The starting design is a 65-residue minibinder that lays two helices against the osmotically inducible protein OsmC. Every structure and binding outcome described here is computed rather than measured.

The OsmC sequence: MADYRVETTRDGYRRWTARNDRGAEVRIAAADDDGAQPSFTPVELLLAAFGGCGGLVVDRTARAVEHDGLSITVESQEHPEDPSRVGTVRVTYSVDLPADANGGKAEEVFARAVRLTHERYCTVSRTVEHGVRVEAVLPSGETGFAAGPPLG

The starting binder: SNFKFSSEDINAYFNKIEEAYDRGDFAERDEIFDLMEAAYQVYKNGGSDEELEAAKDELRAVLYQ

Predicted starting complex, target first:
């Protein structure tokens, strides 16, 4: 896994743009934004990360099966005891699989590839499943907040 | 016309990439992924049965040793 860097800057009232060092951009705004500029909420970006990571990994792990037309839908539900947190992320893989010796092998291969994705190869899925340490560094360079599981 | 492997080959494929992850042997993992992709590209581009079987044999050589 590589180390990644994303820089996010304000470009309007309650509007932000995230950029990487390869020239990609994502507009970010709150859910109540008027939508004049299409944007994602921060939670929707988390969901997109699951869908993208799932798709990129199954492109490799499920190569033995044709899965043209695969779409991945990702949904969240609030935590039942804390509405400020996501409690569940549901990732749904939708595809018409080819018949493979009466249809059994294609479904088995795809299911195993999906399981492998979430158990081993999807960094996004694994990071959320295990938790991640978050540190907030102040303008002084000092850490003003730290929470999450220890690194070791 | 279908891109197929035996159950034994599929099990070996998944077992090898799972074990490579568990050992941190990402070069072996990537080699196995690349060999599977190469076989798929032969199939997808309309290669002969002989070309496809040769590509599958290259993958099998890594899967079983």
């Amino acid at each position: 896994m590589a180390d990644y860097r994303v820089e996010t800057t304000r470009d309007g009232y309650r509007r932000w743009t995230a950029r990487n060092d390869r020239g990609a951009e994502v507009r970010i705004a709150a859910a109540d934004d008027d939508g004049a500029q299409p944007s994602f909420t921060p939670v929707e970006l988390l969901l997109a990360a699951f869908g993208g990571c799932g798709g990129l990994v199954v492109d490799r792990t499920a190569r033995a099966v044709e899965h043209d037309g695969l779409s991945i839908t990702v949904e969240s539900q609030e935590h039942p005891e804390d509405p400020s947190r996501v409690g569940t992320v549901r990732v749904t893989y939708s595809v018409d699989l080819p018949a493979d010796a009466n249809g059994g092998k294609a479904e088995e291969v795809f299911a195993r590839a999906v399981r492998l994705t979430h158990e081993r190869y999807c960094t996004v899925s694994r990071t959320v499943e295990h938790g991640v340490r978050v540190e907030a560094v102040l303008p002084s360079g000092e850490t003003g907040f730290a929470a999450g599981p220890p690194l070791g | 016309s279908n891109f197929k492997f035996s159950s034994e080959d599929i099990n070996a494929y998944f077992n090898k990439i799972e074990e490579a992850y568990d050992r941190g042997d990402f070069a072996e993992r990537d080699e196995i992924f690349d060999l599977m992709e190469a076989a798929y590209q032969v199939y997808k581009n309309g290669g002969s049965d002989e070309e496809l079987e040769a590509a599958k044999d290259e993958l099998r050589a890594v899967l079983y040793q």

Along the binder's first helix, Ile10, Phe14, Ile17 and Tyr21 cover a largely nonpolar strip of the target formed by Val109, Ala113, Leu116 and Tyr121. Beside them, binder Glu18 and Asp22 pair with target Arg112 and Arg120, respectively. The second helix sets Phe33, Met36 and Tyr40 against the target stretch from Arg60 to Ala64, with salt bridges from binder Asp34 to target Arg60 and from binder Glu37 to target Arg63. Each variant is made from the best design so far, the parent.

The first variant combines K4Y, I17T, Y21W and F33H, and predicted affinity hardly moves. Binder Ile17 rests on target Leu116 and makes a backbone hydrogen bond to Tyr121, whereas the smaller threonine only grazes Tyr121. Binder Trp21 keeps the tyrosine's packing but not its hydrogen bond to target Arg126, and His33 lets go of target Thr61 and Tyr121. New contacts, such as binder Tyr4 against target Asn102, may offset these losses. The parent stays.

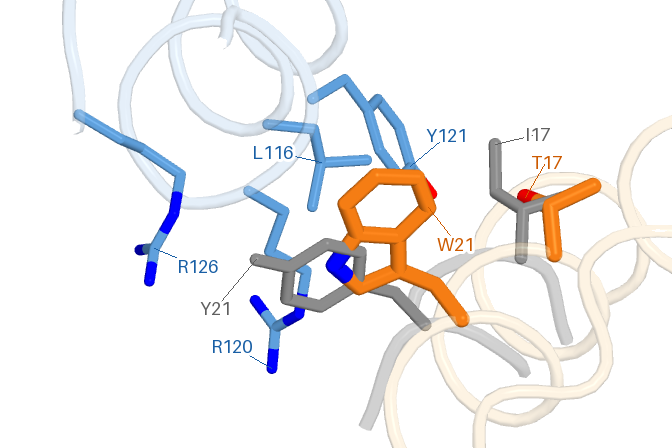
Y21W and I17T, with old side chains in gray, new ones in orange, and target Leu116, Arg120, Tyr121 and Arg126 in blue. These views use one predicted model apiece and draw its polar contacts as dashes; the text follows the consensus of the predictions, so the two can differ.

With F5Y and M36P, the design ranks worse. The variant cannot be placed reliably, so only the old contacts guide us. Binder Phe5 just brushes target Ala64, while Met36 lies against target Arg63 and Ala64. Proline is the likelier cause, since it removes that long side chain and lacks the backbone NH that a helix uses for hydrogen bonding.

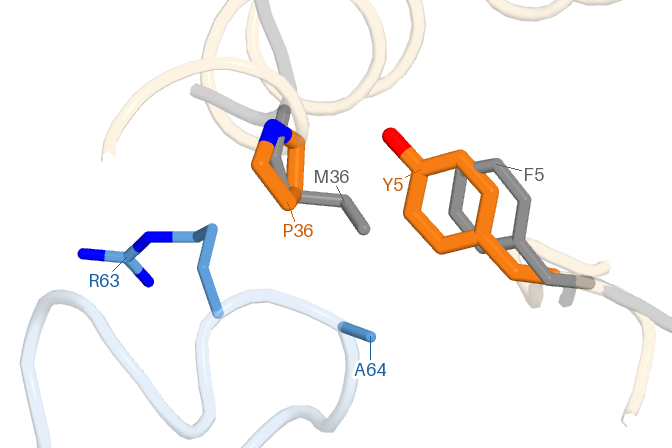
F5Y and M36P superimposed on the parent's pose, near target Arg63 and Ala64.

Pairing I17L with R29M increases predicted affinity, and this variant becomes the parent. Binder Leu17 keeps the isoleucine's contacts and now also packs against target Tyr121. Binder Met29 leans on that same ring, as the arginine did, but carries no charge. A snugger, less polar setting for the target tyrosine is a plausible explanation, though the two mutations are not tested apart.

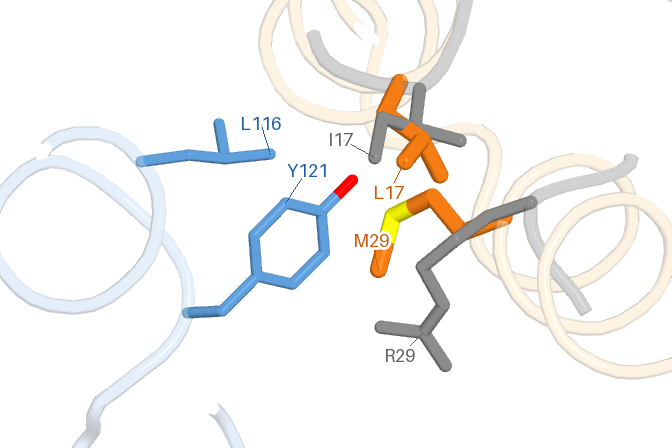
I17L and R29M beside target Leu116 and Tyr121.

K4R and F14M come next, and predicted affinity falls sharply, leaving no trustworthy pose. In the parent, Lys4 only skims a target loop, but Phe14 sits among target Val109, Arg112, Ala113 and Leu116. A flexible methionine may fill that site less well than a rigid ring in this background, although a contribution from K4R cannot be excluded.

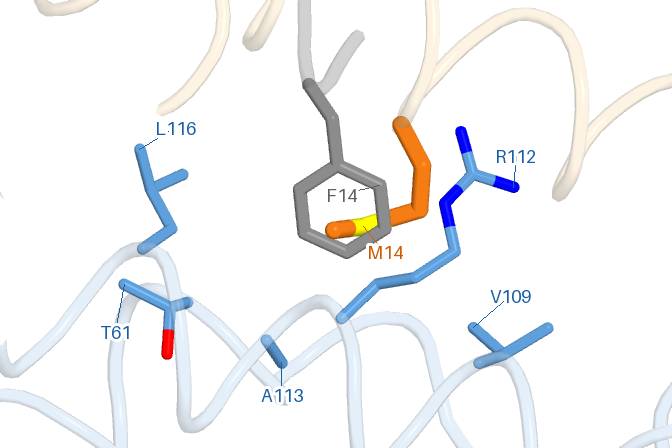
F14M among target Thr61, Val109, Arg112, Ala113 and Leu116.

The combination of L17R, Y21K and Y43P is strongly disfavored by the calculation. Its binding mode is uncertain, but each mutation has a likely liability. Binder Leu17 and Tyr21 together cover target Leu116, Arg120, Tyr121 and Arg126, so their replacements would bring positive charge to a nonpolar patch already bordered by arginines. Binder Tyr43 hardly reaches the target, yet proline there could distort the second helix.

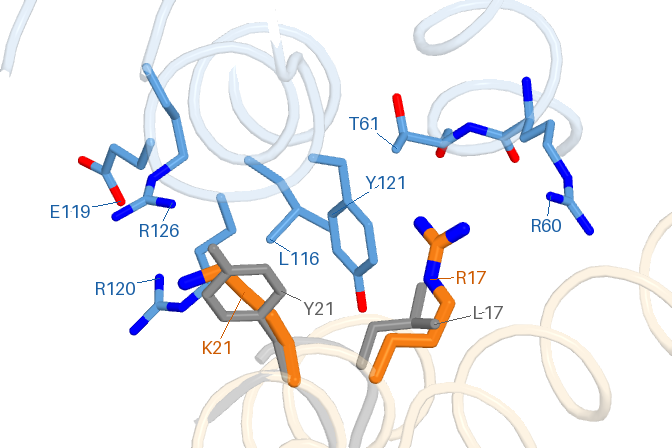
Y21K and L17R overlaid on the parent's pose, with target Leu116, Arg120, Tyr121 and Arg126 among the residues drawn.

The variant carrying S7D and Y21F comes out ahead in the prediction, and both mutations are kept. Binder Ser7 has no steady partner, whereas Asp7 forms a salt bridge with target Lys105. Binder Phe21 gives up the tyrosine's hydrogen bonds to target Arg126 and the Arg120 backbone, but still packs against both residues and Tyr121. The ring appears to matter more than the hydroxyl, though the gain could come from either mutation.

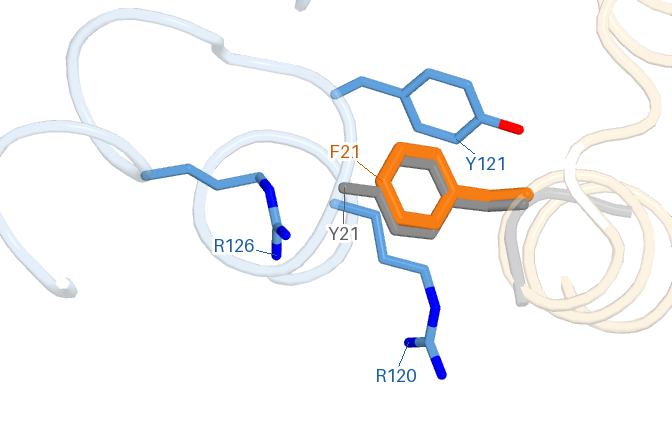
Y21F against target Arg120, Tyr121 and Arg126.

Predicted affinity rises with N2S, N11D and D30E, which together give the next parent. The clearest change is at binder position 11, where a hydrogen bond to target Arg112 becomes a salt bridge. Binder Glu30 pairs with target Arg60 just as the aspartate did, and Ser2 drops only a glancing contact with target Asp100. The new charge pair is the most natural explanation, but it is not isolated.

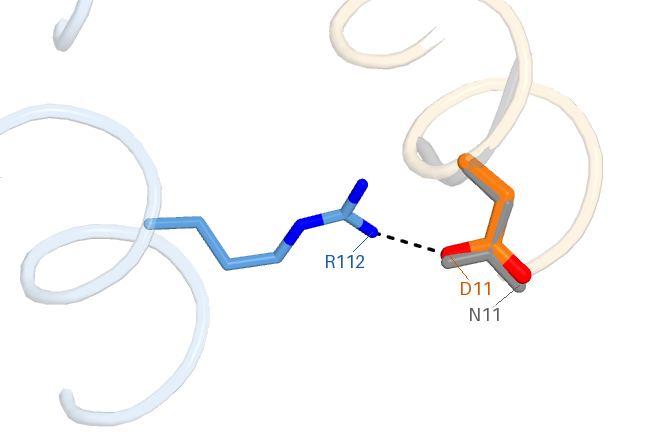
N11D next to target Arg112.

K4E with I10W ranks about level with the parent and is not adopted. Binder Glu4 settles against target Asn102 and Gly103, where the lysine only grazed Asp100, and Trp10 covers target Ala64 and Val109 as the isoleucine did. Elsewhere, binder Asn15 loses its hydrogen bond to target Arg112, and binder Tyr43 its bond to target Glu66, so gains and losses may cancel.

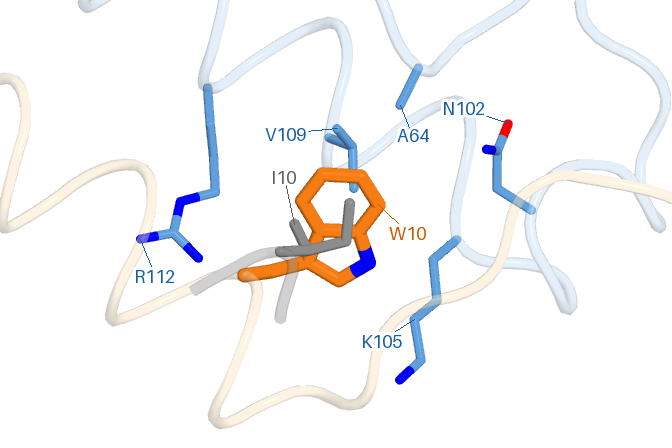
I10W with target Ala64, Asn102, Lys105, Val109 and Arg112.

F3Y and E30D leave predicted affinity essentially unchanged, and the parent stands. Binder Tyr3 turns a faint contact into a hydrogen bond to the backbone of target Arg63 and packing against Glu66, while binder Asn15 loses its bond to target Arg112. Binder position 30 reaches target Arg60 with either acid, which suggests that side-chain length matters little there.

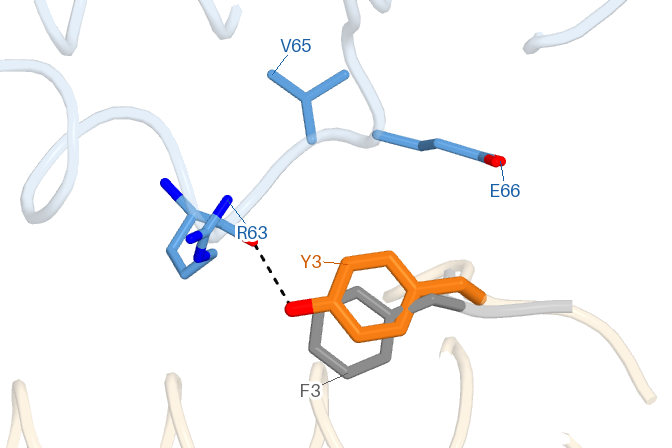
F3Y near target Arg63, Val65 and Glu66.

Introducing E37R, Y40F and Y43E puts the design far behind in the prediction, with no dependable pose. In the parent, Glu37 pairs with target Arg63, Tyr40 lies against that arginine, and Tyr43 hydrogen-bonds to target Glu66. The mutations would set arginine opposite arginine and glutamate opposite glutamate. Repulsion is the likely problem, and the milder Y40F cannot be judged separately.

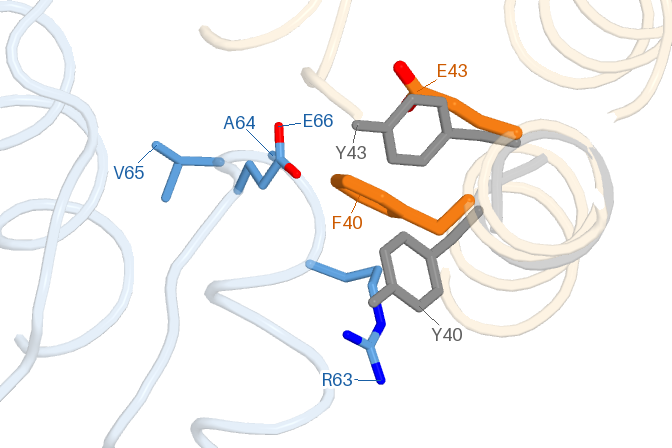
Y40F and Y43E placed on the parent's pose, alongside target Arg63, Ala64, Val65 and Glu66.

For F14M, F21Y and F33W together, the calculation shows no clear preference, so the parent is retained. Binder Met14 trades target Leu116 for Thr61, and Tyr21 regains a hydrogen bond to the target Arg120 backbone. Binder Trp33 reaches target Val57 and hydrogen-bonds to Thr61, while the salt bridges of binder Asp7 and Asp11 disappear. Methionine at position 14 is therefore tolerable in some settings, perhaps because the larger ring at 33 compensates.

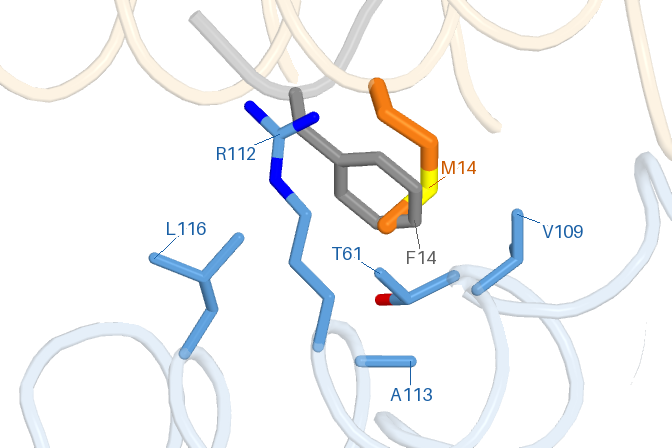
F14M surrounded by target Thr61, Val109, Arg112, Ala113 and Leu116.

With F3K, F5V and M36Q, predicted affinity decreases steeply. Binder Gln36 still touches target Arg63 but loses Ala64, whose methyl group is a better match for methionine. The replacements at binder positions 3 and 5 remove only marginal contacts. These small changes do not fully explain so large a drop, and the phenylalanines may also help organize the binder's own loop.

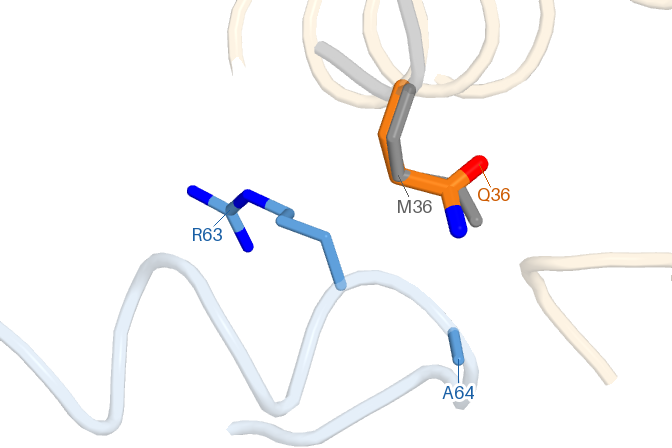
M36Q beside target Arg63 and Ala64.

The D7S and D22Y variant ranks far worse. Binder Ser7 holds target Lys105 by a hydrogen bond in place of a salt bridge, and Tyr22 finds no steady contact where the aspartate paired with target Arg120. Binder Glu18 also ends up near the like charge of target Glu119. The acids at the two ends of this helical face seem important, though their shares are unresolved.

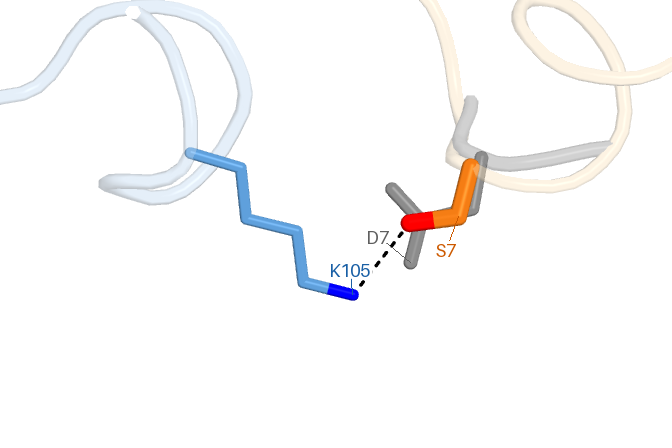
D7S next to target Lys105.

K4E, I10W, K16L and I32L together are favored by the calculation, and all are carried forward. As before, binder Glu4 lies against target Asn102 and Gly103, and Trp10 against target Ala64 and Val109. Binder Ser2 now hydrogen-bonds to the backbone of that target loop, while binder Tyr13 and Asn15 lose contacts. Since K4E and I10W alone were neutral on the same parent, the difference lies with one or both leucines. Neither position has a steady target contact before or after, so the effect is presumably indirect, perhaps through helix stability or the binder's internal packing.

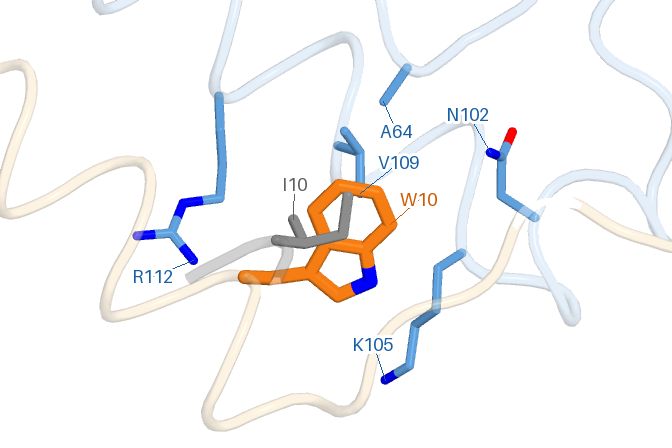
I10W amid target Ala64, Asn102, Lys105, Val109 and Arg112.

F21Q and F33W bring a large fall in predicted affinity, and the variant has no reliable placement. The parent's Phe21 rests on target Arg120, Tyr121 and Arg126, and its Phe33 on target Arg60 and Thr61. Tryptophan at 33 was tolerated earlier, in different company, so suspicion falls mainly on glutamine, which offers those flat target groups no aromatic face.

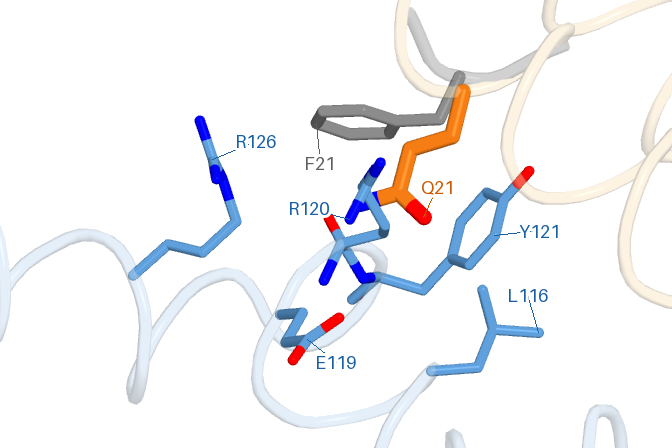
F21Q mapped onto the parent's pose, with target Leu116, Glu119, Arg120, Tyr121 and Arg126.

A38E with Q41E comes out behind in the prediction. Binder position 38 stays clear of the target, while Glu41 forms a salt bridge with target Arg63, which the glutamine scarcely reached. Binder Met36, however, loses its packing on that arginine. The new acid may draw it out of a better arrangement, or crowd negative charge on the second helix.

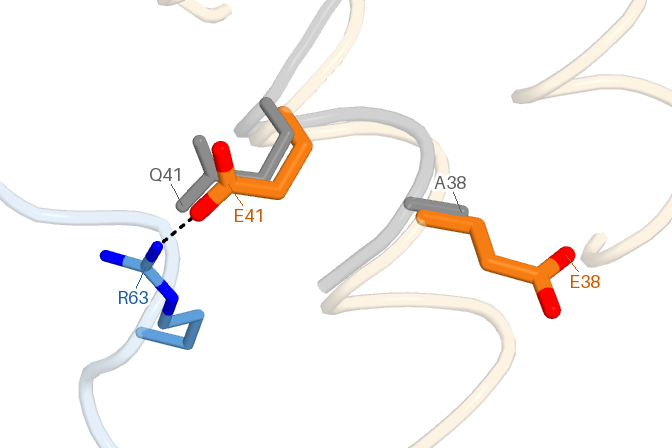
Q41E and A38E with target Arg63.

The best design overall is the one that added K4E, I10W, K16L and I32L, and it ranks far better than the start in the prediction. It also inherits N2S, S7D, N11D, I17L, Y21F, R29M and D30E.

Its sequence: SSFEFSDEDWDAYFNLLEEAFDRGDFAEMEELFDLMEAAYQVYKNGGSDEELEAAKDELRAVLYQ

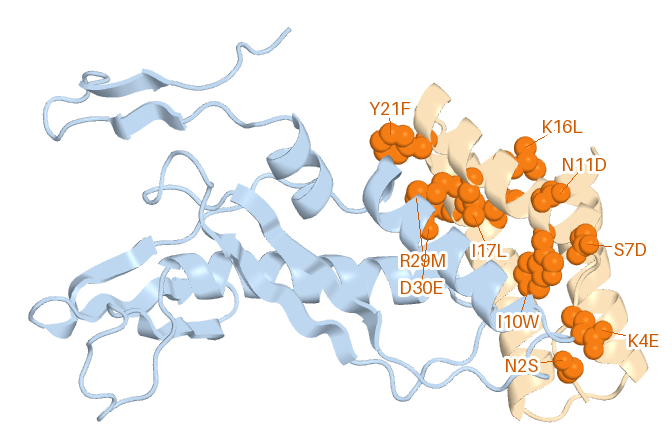
The whole final complex, with OsmC in pale blue, the binder in pale orange, and side chains that differ from the start as orange spheres.

Against this face of OsmC, the predictions favor a nonpolar core edged with acids, though every lesson comes from mutations made in groups. On the binder's first helix, that means a hydrophobic residue at 10, phenylalanine as the safer choice at 14, leucine at 17, and an aromatic ring at 21, together covering the target from Val109 to Tyr121. On the second, it means methionine at 29 against target Tyr121, an aromatic residue at 33 by target Arg60 and Thr61, and methionine at 36 with tyrosine at 40 over target Arg63 and Ala64.

Around this core, the favored designs put acids at binder positions 7, 11 and 22 for target Lys105, Arg112 and Arg120, at 30 and 34 for target Arg60, and at 37 for target Arg63. The leucine pair at binder positions 16 and 32 appears to help from outside the interface. The predictions argue against prolines in the second helix, polar nonaromatic replacements at 21 and 36, positive charge at 17, and removing or reversing the acids that face basic residues. Nor do they reward every extra salt bridge, particularly one that comes at the cost of existing packing.